Nanobody designs against the plasmid stabilization system protein

Target, the plasmid stabilization system protein: MLSYEITALAEEDLRAIARYTVDTWGIEQAKHYEALLLKRFQEIAQGNITPKVFLKNRSDLLFTHCEHHFIFYWQPKDRKKPIILAVLHERMDLMQRVKNRLVT

Starting nanobody, numbered sequentially along its chain: QVQLVESGGGMVQPGGSLRLSCAASGFIGSFADLSWVRRAPGKGPEWVSSISLFSGRTLYADSVKGRFTISRDNAKNTLYLQMNSLKPEDTALYYCAKSYSGDRREYDDWGQGTQVTVSS

The two are predicted to dock like this:
């Protein structure tokens, strides 16, 4: 059982990262990079990171850095499990891409 | 590199059942999907079902919903397709495939397939 939830779009992000990593760096580096991302997801769920707010008026929309990617997650105070919303390369237009995934 | 080997195909009567297996070896990746894809005689590939290795989320083609069940045994690194209420139109070569894409038309690795024949 996962200690966090993940959106379908965030799963697509992970698939794209895995494909790129294998194609670009090979299998051993891809295994290592996947392990780093998975560890960071666990740290998010356990509260073992210093959260950062992405938008000033949305204290429940948080993010953290992992290697070359930012992980965006939603965790309001009354929710036990965070929801992974996006895993985006640090060179992407983060504001535009995150806002496109917010419905409201 | 990954190797995918399908088994469990055969001949059954309409209304029968079969369970297909796909043994996986090598690096699959935690973020990939495993899928069943079939190719009927004279037709192109048709996606049947997928399971996410990360979340366990399953998806099915409309033509098989309620009749087929995809599952995975992580300990044995094996993918299964339980096929119930088989029909003649299910006759096809069934492939196990690995994908890093959710669009169901792009697959990175394939097995050699196992034949399922449903006799009328």
């Amino acid at each position: 059982m996962l200690s966090y939830e993940i959106t379908a779009l965030a799963e697509e992000d992970l698939r794209a990262i895995a494909r790129y990593t294998v194609d670009t760096w090979g299998i051993e580096q891809a295994k290592h990079y996947e392990a780093l991302l998975l560890k960071r997801f666990q740290e998010i769920a356990q509260g073992n990171i210093t959260p950062k707010v992405f938008l000033k008026n949305r204290s429940d929309l948080l993010f953290t850095h992992c290697e070359h990617h930012f992980i965006f997650y939603w965790q309001p105070k009354d929710r036990k499990k965070p929801i992974i919303l996006a895993v985006l390369h640090e060179r992407m237009d983060l504001m535009q891409r995150v806002k496109n995934r917010l419905v409201t | 590199q990954v190797q995918l080997v399908e088994s469990g195909g055969g001949m059954v009567q309409p209304g029968g059942s079969l369970r297909l297996s796909c043994a996986a070896s090598g690096f699959i990746g935690s973020f990939a999907d495993l899928s069943w894809v079939r190719r009927a005689p004279g037709k192109g590939p048709e996606w049947v079902s997928s399971i996410s290795l990360f979340s366990g989320r399953t998806l099915y083609a409309d033509s098989v919903k309620g009749r087929f069940t995809i599952s995975r045994d992580n300990a044995k690194n094996t993918l299964y397709l339980q096929m119930n209420s088989l029909k003649p139109e299910d006759t096809a070569l069934y492939y196990c495939a690995k994908s890093y894409s959710g669009d169901r038309r792009e697959y990175d690795d394939w097995g050699q397939g196992t034949q399922v024949t449903v006799s009328s």

Every structure and outcome here reflects a computed view of the interface, and none was measured at the bench.

Design 1 made the edit S52Y in the binder's CDR2, where serine had hydrogen bonded to target E11. Following S52Y, predicted binding was essentially unaltered, and the starting sequence remained the current lead. The tyrosine lay against target E11 and R15, and binder S55 added a backbone hydrogen bond to E11. These gains may have just offset the lost serine bond.

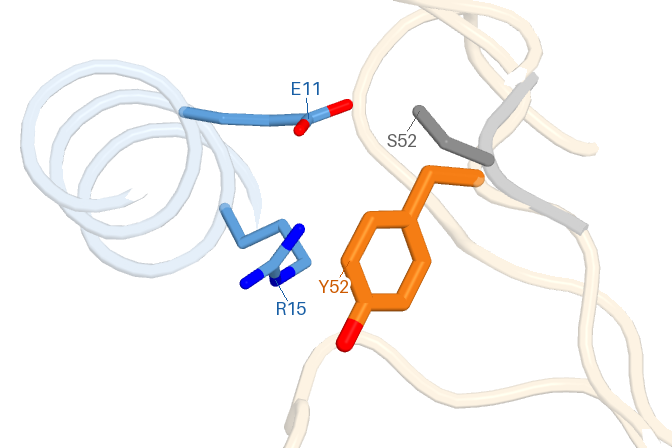
S52Y beside target E11 and R15, with the old side chain gray, the new one orange and target residues blue. Dashes in these pictures mark polar contacts in a single prediction; some don't hold up in repeat predictions, and the text doesn't count them.

Design 2 combined F54R in CDR2 with Y100F in CDR3. Binder F54 had rested on target Y4, I6, L14, L38 and F41, and binder Y100 on target A18 and R19. The pair was evaluated for its predicted effect on binding, and the call was unfavorable, so it was dropped. Neither new side chain could be placed reliably. A charged arginine would plausibly suit that hydrophobic patch poorly, but the two edits were not separated.

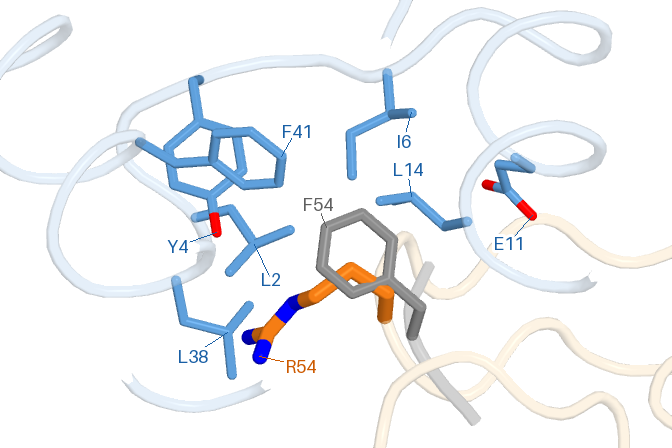
F54R with target L2, Y4, I6, L14, L38 and F41.

Design 3 carried F54L alone, again replacing the ring that sat on the target's hydrophobic patch. After F54L, the binder showed a predicted gain in affinity, and this design became the current lead. Leucine leaned on target L2, and binder S30 in CDR1 formed an additional hydrogen bond to target E34. The smaller side chain may have let the binder settle more comfortably, although its own contacts did not explain the gain.

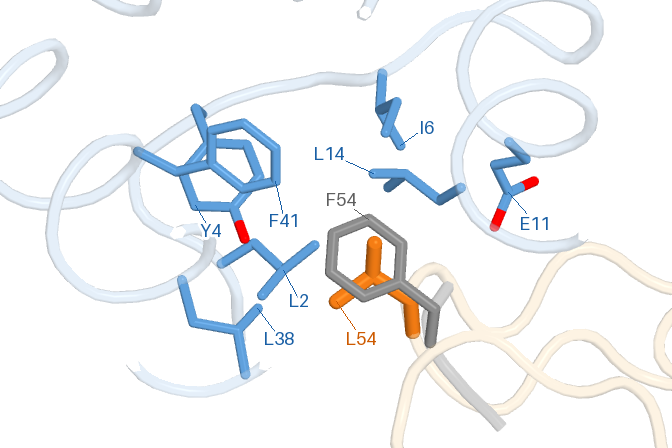
F54L with target L2, Y4, I6, L14, L38 and F41.

Design 4 paired S52G with Y100V, replacing the serine bonded to target E11 and the tyrosine lying on target A18 and R19. By the prediction, the pair likely had no effect on binding, and the current lead stayed. Glycine only grazed E11, valine kept contact with R19, and binder L54 reached target L38. Neither original side chain seemed indispensable, though the added leucine contact could have masked a loss.

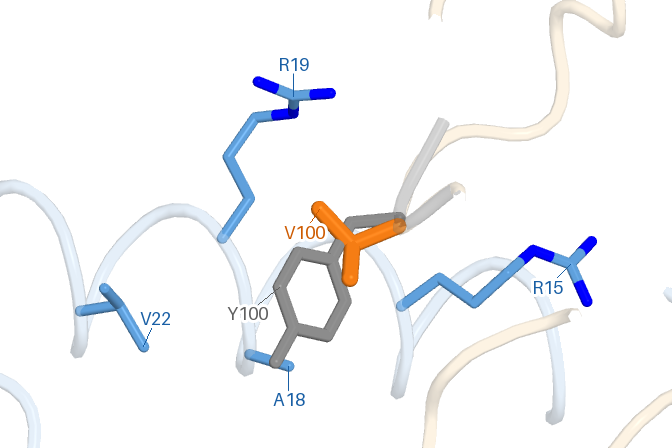
Y100V with target R15, A18, R19 and V22.

Design 5 made the CDR3 edits E106Y and D108Q, at two acids that had each formed a salt bridge with target R19. Following these edits, computed binding was about the same, and they were not kept. Y106 found no stable partner, and Q108 only brushed R19. The contacts did not explain why losing both bridges cost so little, though exposed charge pairs often contribute little because water competes for them.

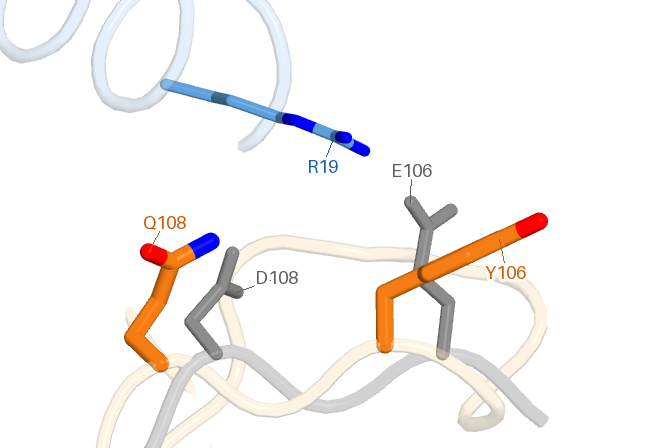
E106Y and D108Q with target R19.

Design 6 introduced Y100M and G102S in CDR3. The tyrosine had covered target A18 and R19, while the glycine had scarcely reached target R15. The pair's predicted effect on binding was judged favorable, and both edits entered the current lead. Methionine retained the A18 and R19 contacts, and serine settled against target E12. A flexible nonpolar chain and a small added side chain may have fitted this helix better, but neither edit could be credited alone.

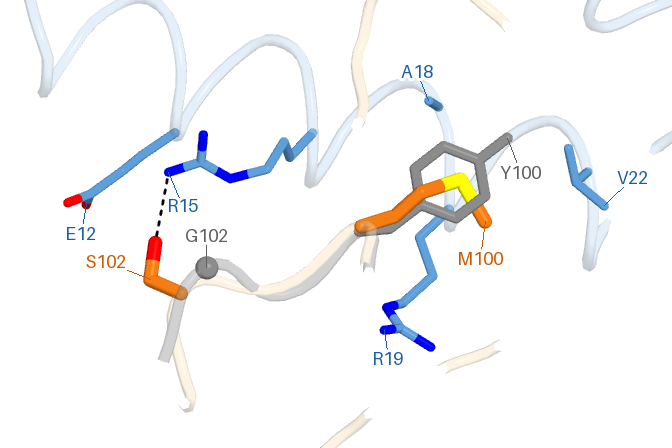
Y100M and G102S with target E12, R15, A18, R19 and V22.

Design 7 tested R57Y in CDR2. The arginine had hydrogen bonded to the backbone of target I6, lain against A8 and formed a salt bridge with E11. After R57Y, the binder showed a large predicted loss in affinity relative to the current lead, which was retained. Tyrosine made no lasting target contact, binder L54 left target L2, and binder E106 lost its bridge to target R19. The bulky, rigid ring may have disturbed the fit well beyond its own site.

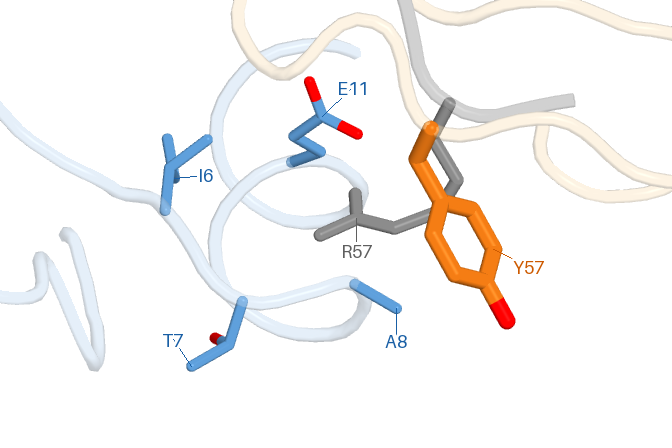
R57Y with target I6, T7, A8 and E11.

Design 8 made the edit L54Q, replacing the binder leucine that touched target L2. By the prediction, L54Q likely diminished binding sharply, and it was set aside. Glutamine hydrogen bonded to target Y4 and contacted I6, while binder F27 picked up target A30. The new bond probably did not repay the cost of drawing a polar amide out of water into hydrophobic surroundings.

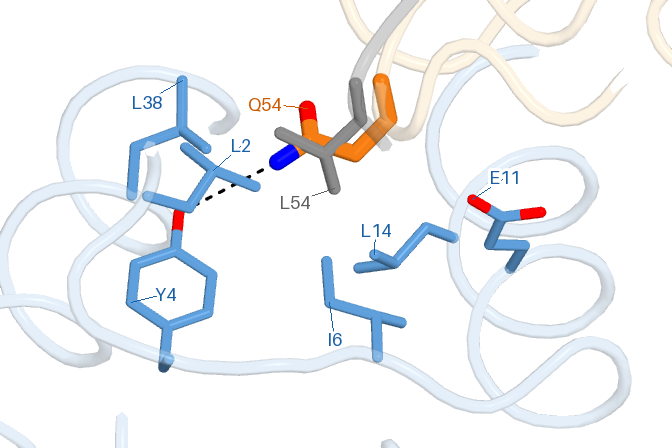
L54Q with target L2, Y4, I6, L14 and L38.

Design 9 returned to S52Y, now in a binder carrying L54, M100 and S102, with the serine still bonded to target E11. Following S52Y, predicted binding was enhanced, and this became the current lead. The ring again lay on target E11 and R15. Binder R57 added packing against E11, and binder S102 gained a hydrogen bond to target E12 and contact with R15. Since the same edit had been neutral in design 1, its value apparently depended on the intervening edits, perhaps through Y52 and S102 meeting the same stretch of helix.

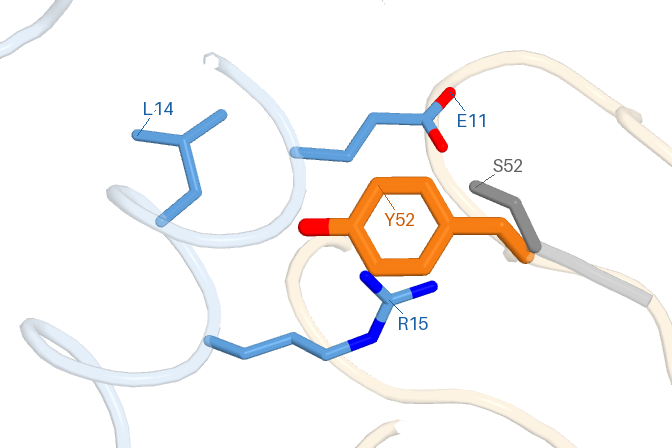
S52Y with target E11, L14 and R15.

Design 10 carried D33M in CDR1, where aspartate had formed a salt bridge with target R15. D33M was evaluated for its modelled effect on binding, and the call was unfavorable, leaving the current lead in place. Methionine rested on R15, binder Y52 gained contacts with target E12, and binder S99 made a backbone hydrogen bond to R15. However, binder S102 lost its hold on E12 and R15, and binder R57 its packing on target E11. The new contacts seemed a poor substitute for the charge pair.

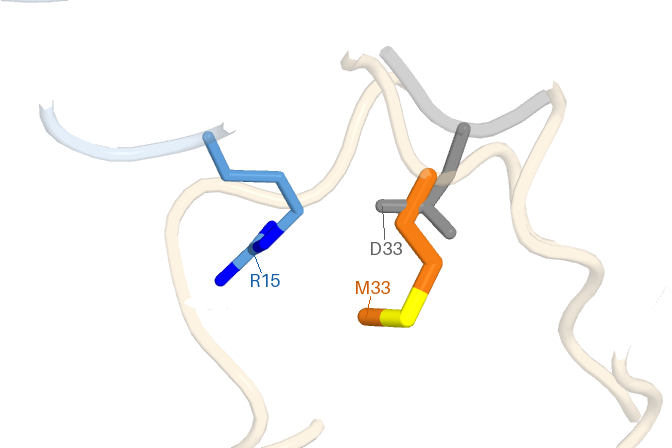
D33M with target R15.

Design 11 combined L54I and S55G in CDR2, where leucine had touched target L2 and serine had hydrogen bonded to target E11. After these edits, expected affinity fell far below that of the current lead, and both were discarded. Isoleucine met target I6, L14 and L38, while glycine hardly reached L2 or E11. Binder S30 lost a hydrogen bond to target E34, and binder S102 lost contact with target R15. Either edit could have been responsible.

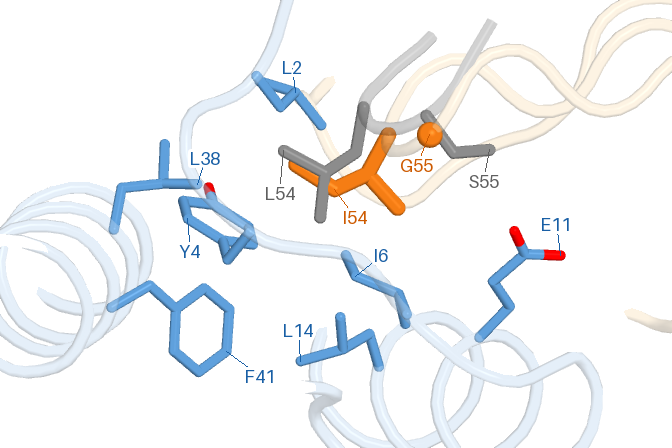
L54I and S55G with target L2, I6, E11, L14 and L38.

Design 12 isolated L54I, exchanging the leucine on target L2 for its isomer. By the prediction, L54I alone likely weakened binding greatly, and it was not kept. Isoleucine contacted target I6, L38 and F41, binder Y52 bonded to the backbone of target E11, and binder R57 came away from target A8. A large loss therefore did not require S55G. Branching next to the backbone may have strained the loop, and as with phenylalanine, touching more of the patch did not make a better design.

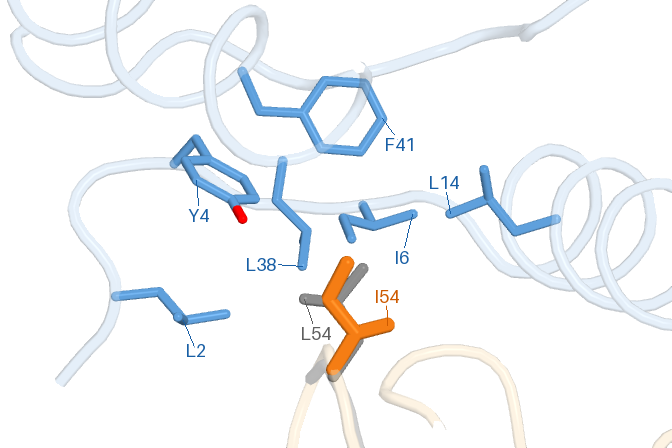
L54I with target L2, I6, L38 and F41.

Design 13 made the CDR3 edit S101E, at a serine that had only skimmed target R15. Following S101E, computed binding was strongly reduced, and the current lead stood. Glutamate lay against target R19 and formed a salt bridge with it, while binder S102 added packing on target E12. Binder D33, however, lost its bridge to R15, and the packing of binder R57 on target E11 and of S102 on R15 disappeared. The new charge pair may have pulled the loop out of a more valuable arrangement around R15.

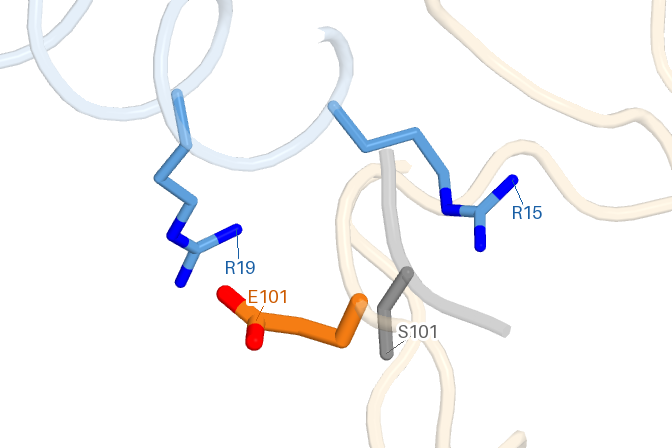
S101E with target R15 and R19.

Design 14 tested R57H, replacing the binder arginine that engaged target A8, E11 and the backbone of I6. Its predicted effect on binding was called neutral, and arginine was retained. Histidine made only glancing contact with E11, but nothing was lost elsewhere. This suggested that the arginine's contacts were dispensable, and that R57Y had suffered mainly from the wider disruption it brought.

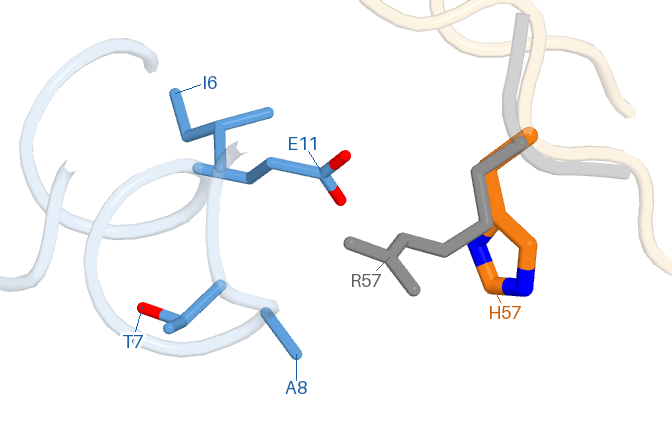
R57H with target I6, T7, A8 and E11.

Design 15 carried Y52R, at the binder ring that lay across target E11 and R15. After Y52R, the binder showed a steep predicted loss in affinity against the current lead, and the edit was dropped. Arginine touched E11 and formed a salt bridge with target E12, but its positive charge sat close to R15. Binder S102 lost its E12 and R15 contacts, and binder R57 its packing on E11. Repulsion between like charges, which serine, glycine and tyrosine had all avoided, probably outweighed the new bridge.

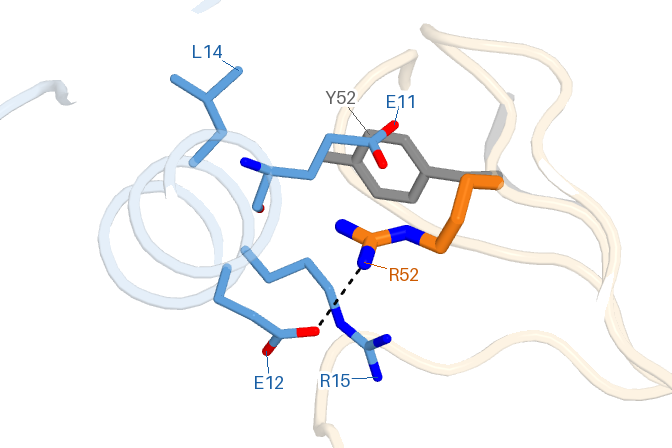
Y52R with target E11, E12, L14 and R15.

Design 16 made the edit D33N, putting an amide of similar size in place of the binder acid paired with target R15. By the prediction, D33N likely diminished binding by a wide margin, and aspartate stayed. Asparagine scarcely reached R15, binder R57 lost its packing on target E11, and binder S102 lost its packing on R15. Together with D33M, this pointed to negative charge as the feature that mattered at position 33.

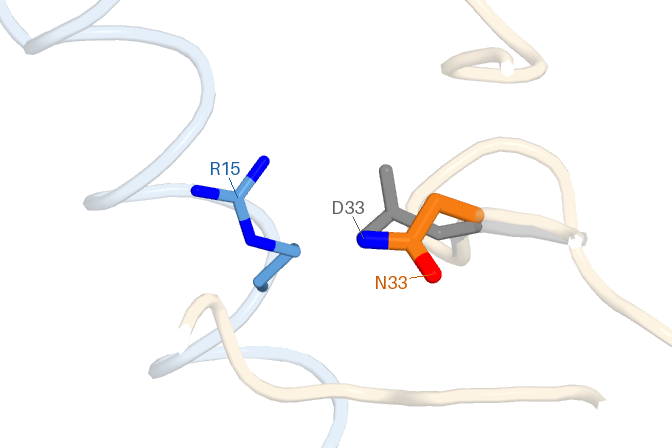
D33N with target R15.

Design 17 paired L54V with R57S in CDR2. Leucine had touched target L2, and arginine had engaged target I6, A8 and E11. Following these edits, modelled binding was reduced, and neither was carried forward. Valine contacted I6, serine hydrogen bonded to E11, and binder S30 reached target L38. Valine branches next to the backbone as isoleucine does and may have shared its difficulty, but its effect could not be separated from that of R57S.

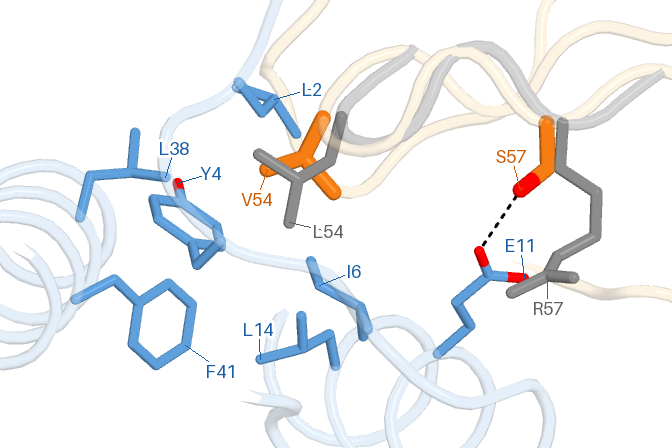
L54V and R57S with target L2, I6, E11 and L38.

Design 18 tested D108G in CDR3, where aspartate had formed a salt bridge with target R19. The edit was evaluated for its predicted effect on binding, and the call was unfavorable, so the current lead remained. Glycine held no consistent target contact, and binder S102 slipped off target R15. Because D108Q had been tolerated alongside E106Y in an earlier background, the lost charge was probably not the whole explanation. Glycine may also have loosened the loop.

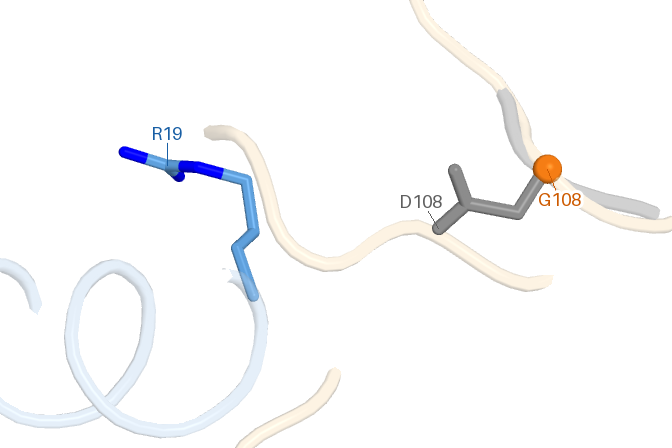
D108G with target R19.

Design 19 carried G29H in CDR1, at a glycine in marginal contact with target E34. After G29H, expected affinity was far lower than for the current lead, and the edit was rejected. Histidine lay against E34 and hydrogen bonded to it, and binder S102 added packing on target E12. Meanwhile binder D33 and S102 lost their interactions with target R15, and binder R57 its packing on target E11. Making room for a side chain may have shifted CDR1 at the expense of the D33 salt bridge.

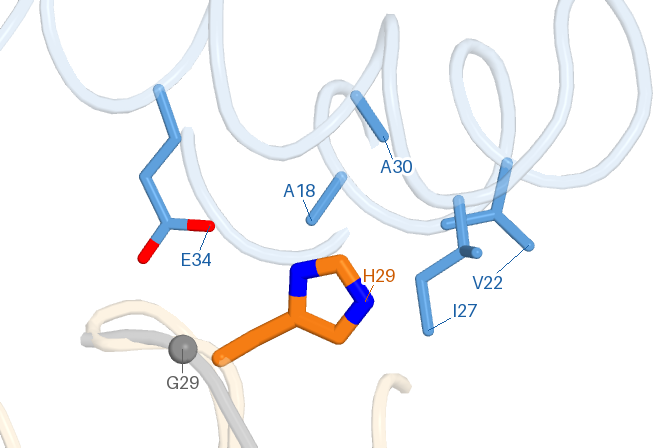
G29H with target A18, V22, I27, A30 and E34.

The best design overall was design 9, carrying S52Y, F54L, Y100M and G102S. It was predicted to bind far better than the starting nanobody, and its interface was modelled with confidence.

Final sequence: QVQLVESGGGMVQPGGSLRLSCAASGFIGSFADLSWVRRAPGKGPEWVSSIYLLSGRTLYADSVKGRFTISRDNAKNTLYLQMNSLKPEDTALYYCAKSMSSDRREYDDWGQGTQVTVSS

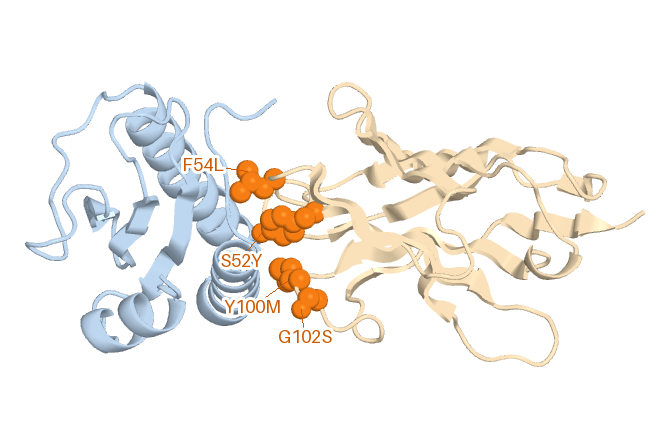
The whole final complex, with the target pale blue, the binder pale orange and the side chains that differ from the start as orange spheres.

Taken together, the predictions favored a binder that surrounded target R15 and its helical neighbors. That meant an acid at binder position 33 to pair with R15, tyrosine at 52 across target E11 and R15, and serine at 102 reaching target E12 and R15. Binder S55 and R57 held E11, although histidine was tolerated at 57. Farther along the helix, binder M100 covered target A18, R19 and V22, and binder D108 paired with R19, where the requirements appeared looser. In CDR1, the unedited F27 lay on target I27 and K31, F31 lay on target L14, A18, E34, L37 and L38, and S30 hydrogen bonded to E34. At binder position 54, beside target L2, leucine was preferred over every alternative tried.

The predictions disfavored polar or beta-branched side chains at binder position 54, a neutral residue at 33, arginine at 52, tyrosine at 57, glutamate at 101, histidine at 29 and glycine at 108. Above all, they favored keeping the contacts around target R15 intact over adding a new hydrogen bond or salt bridge at their expense.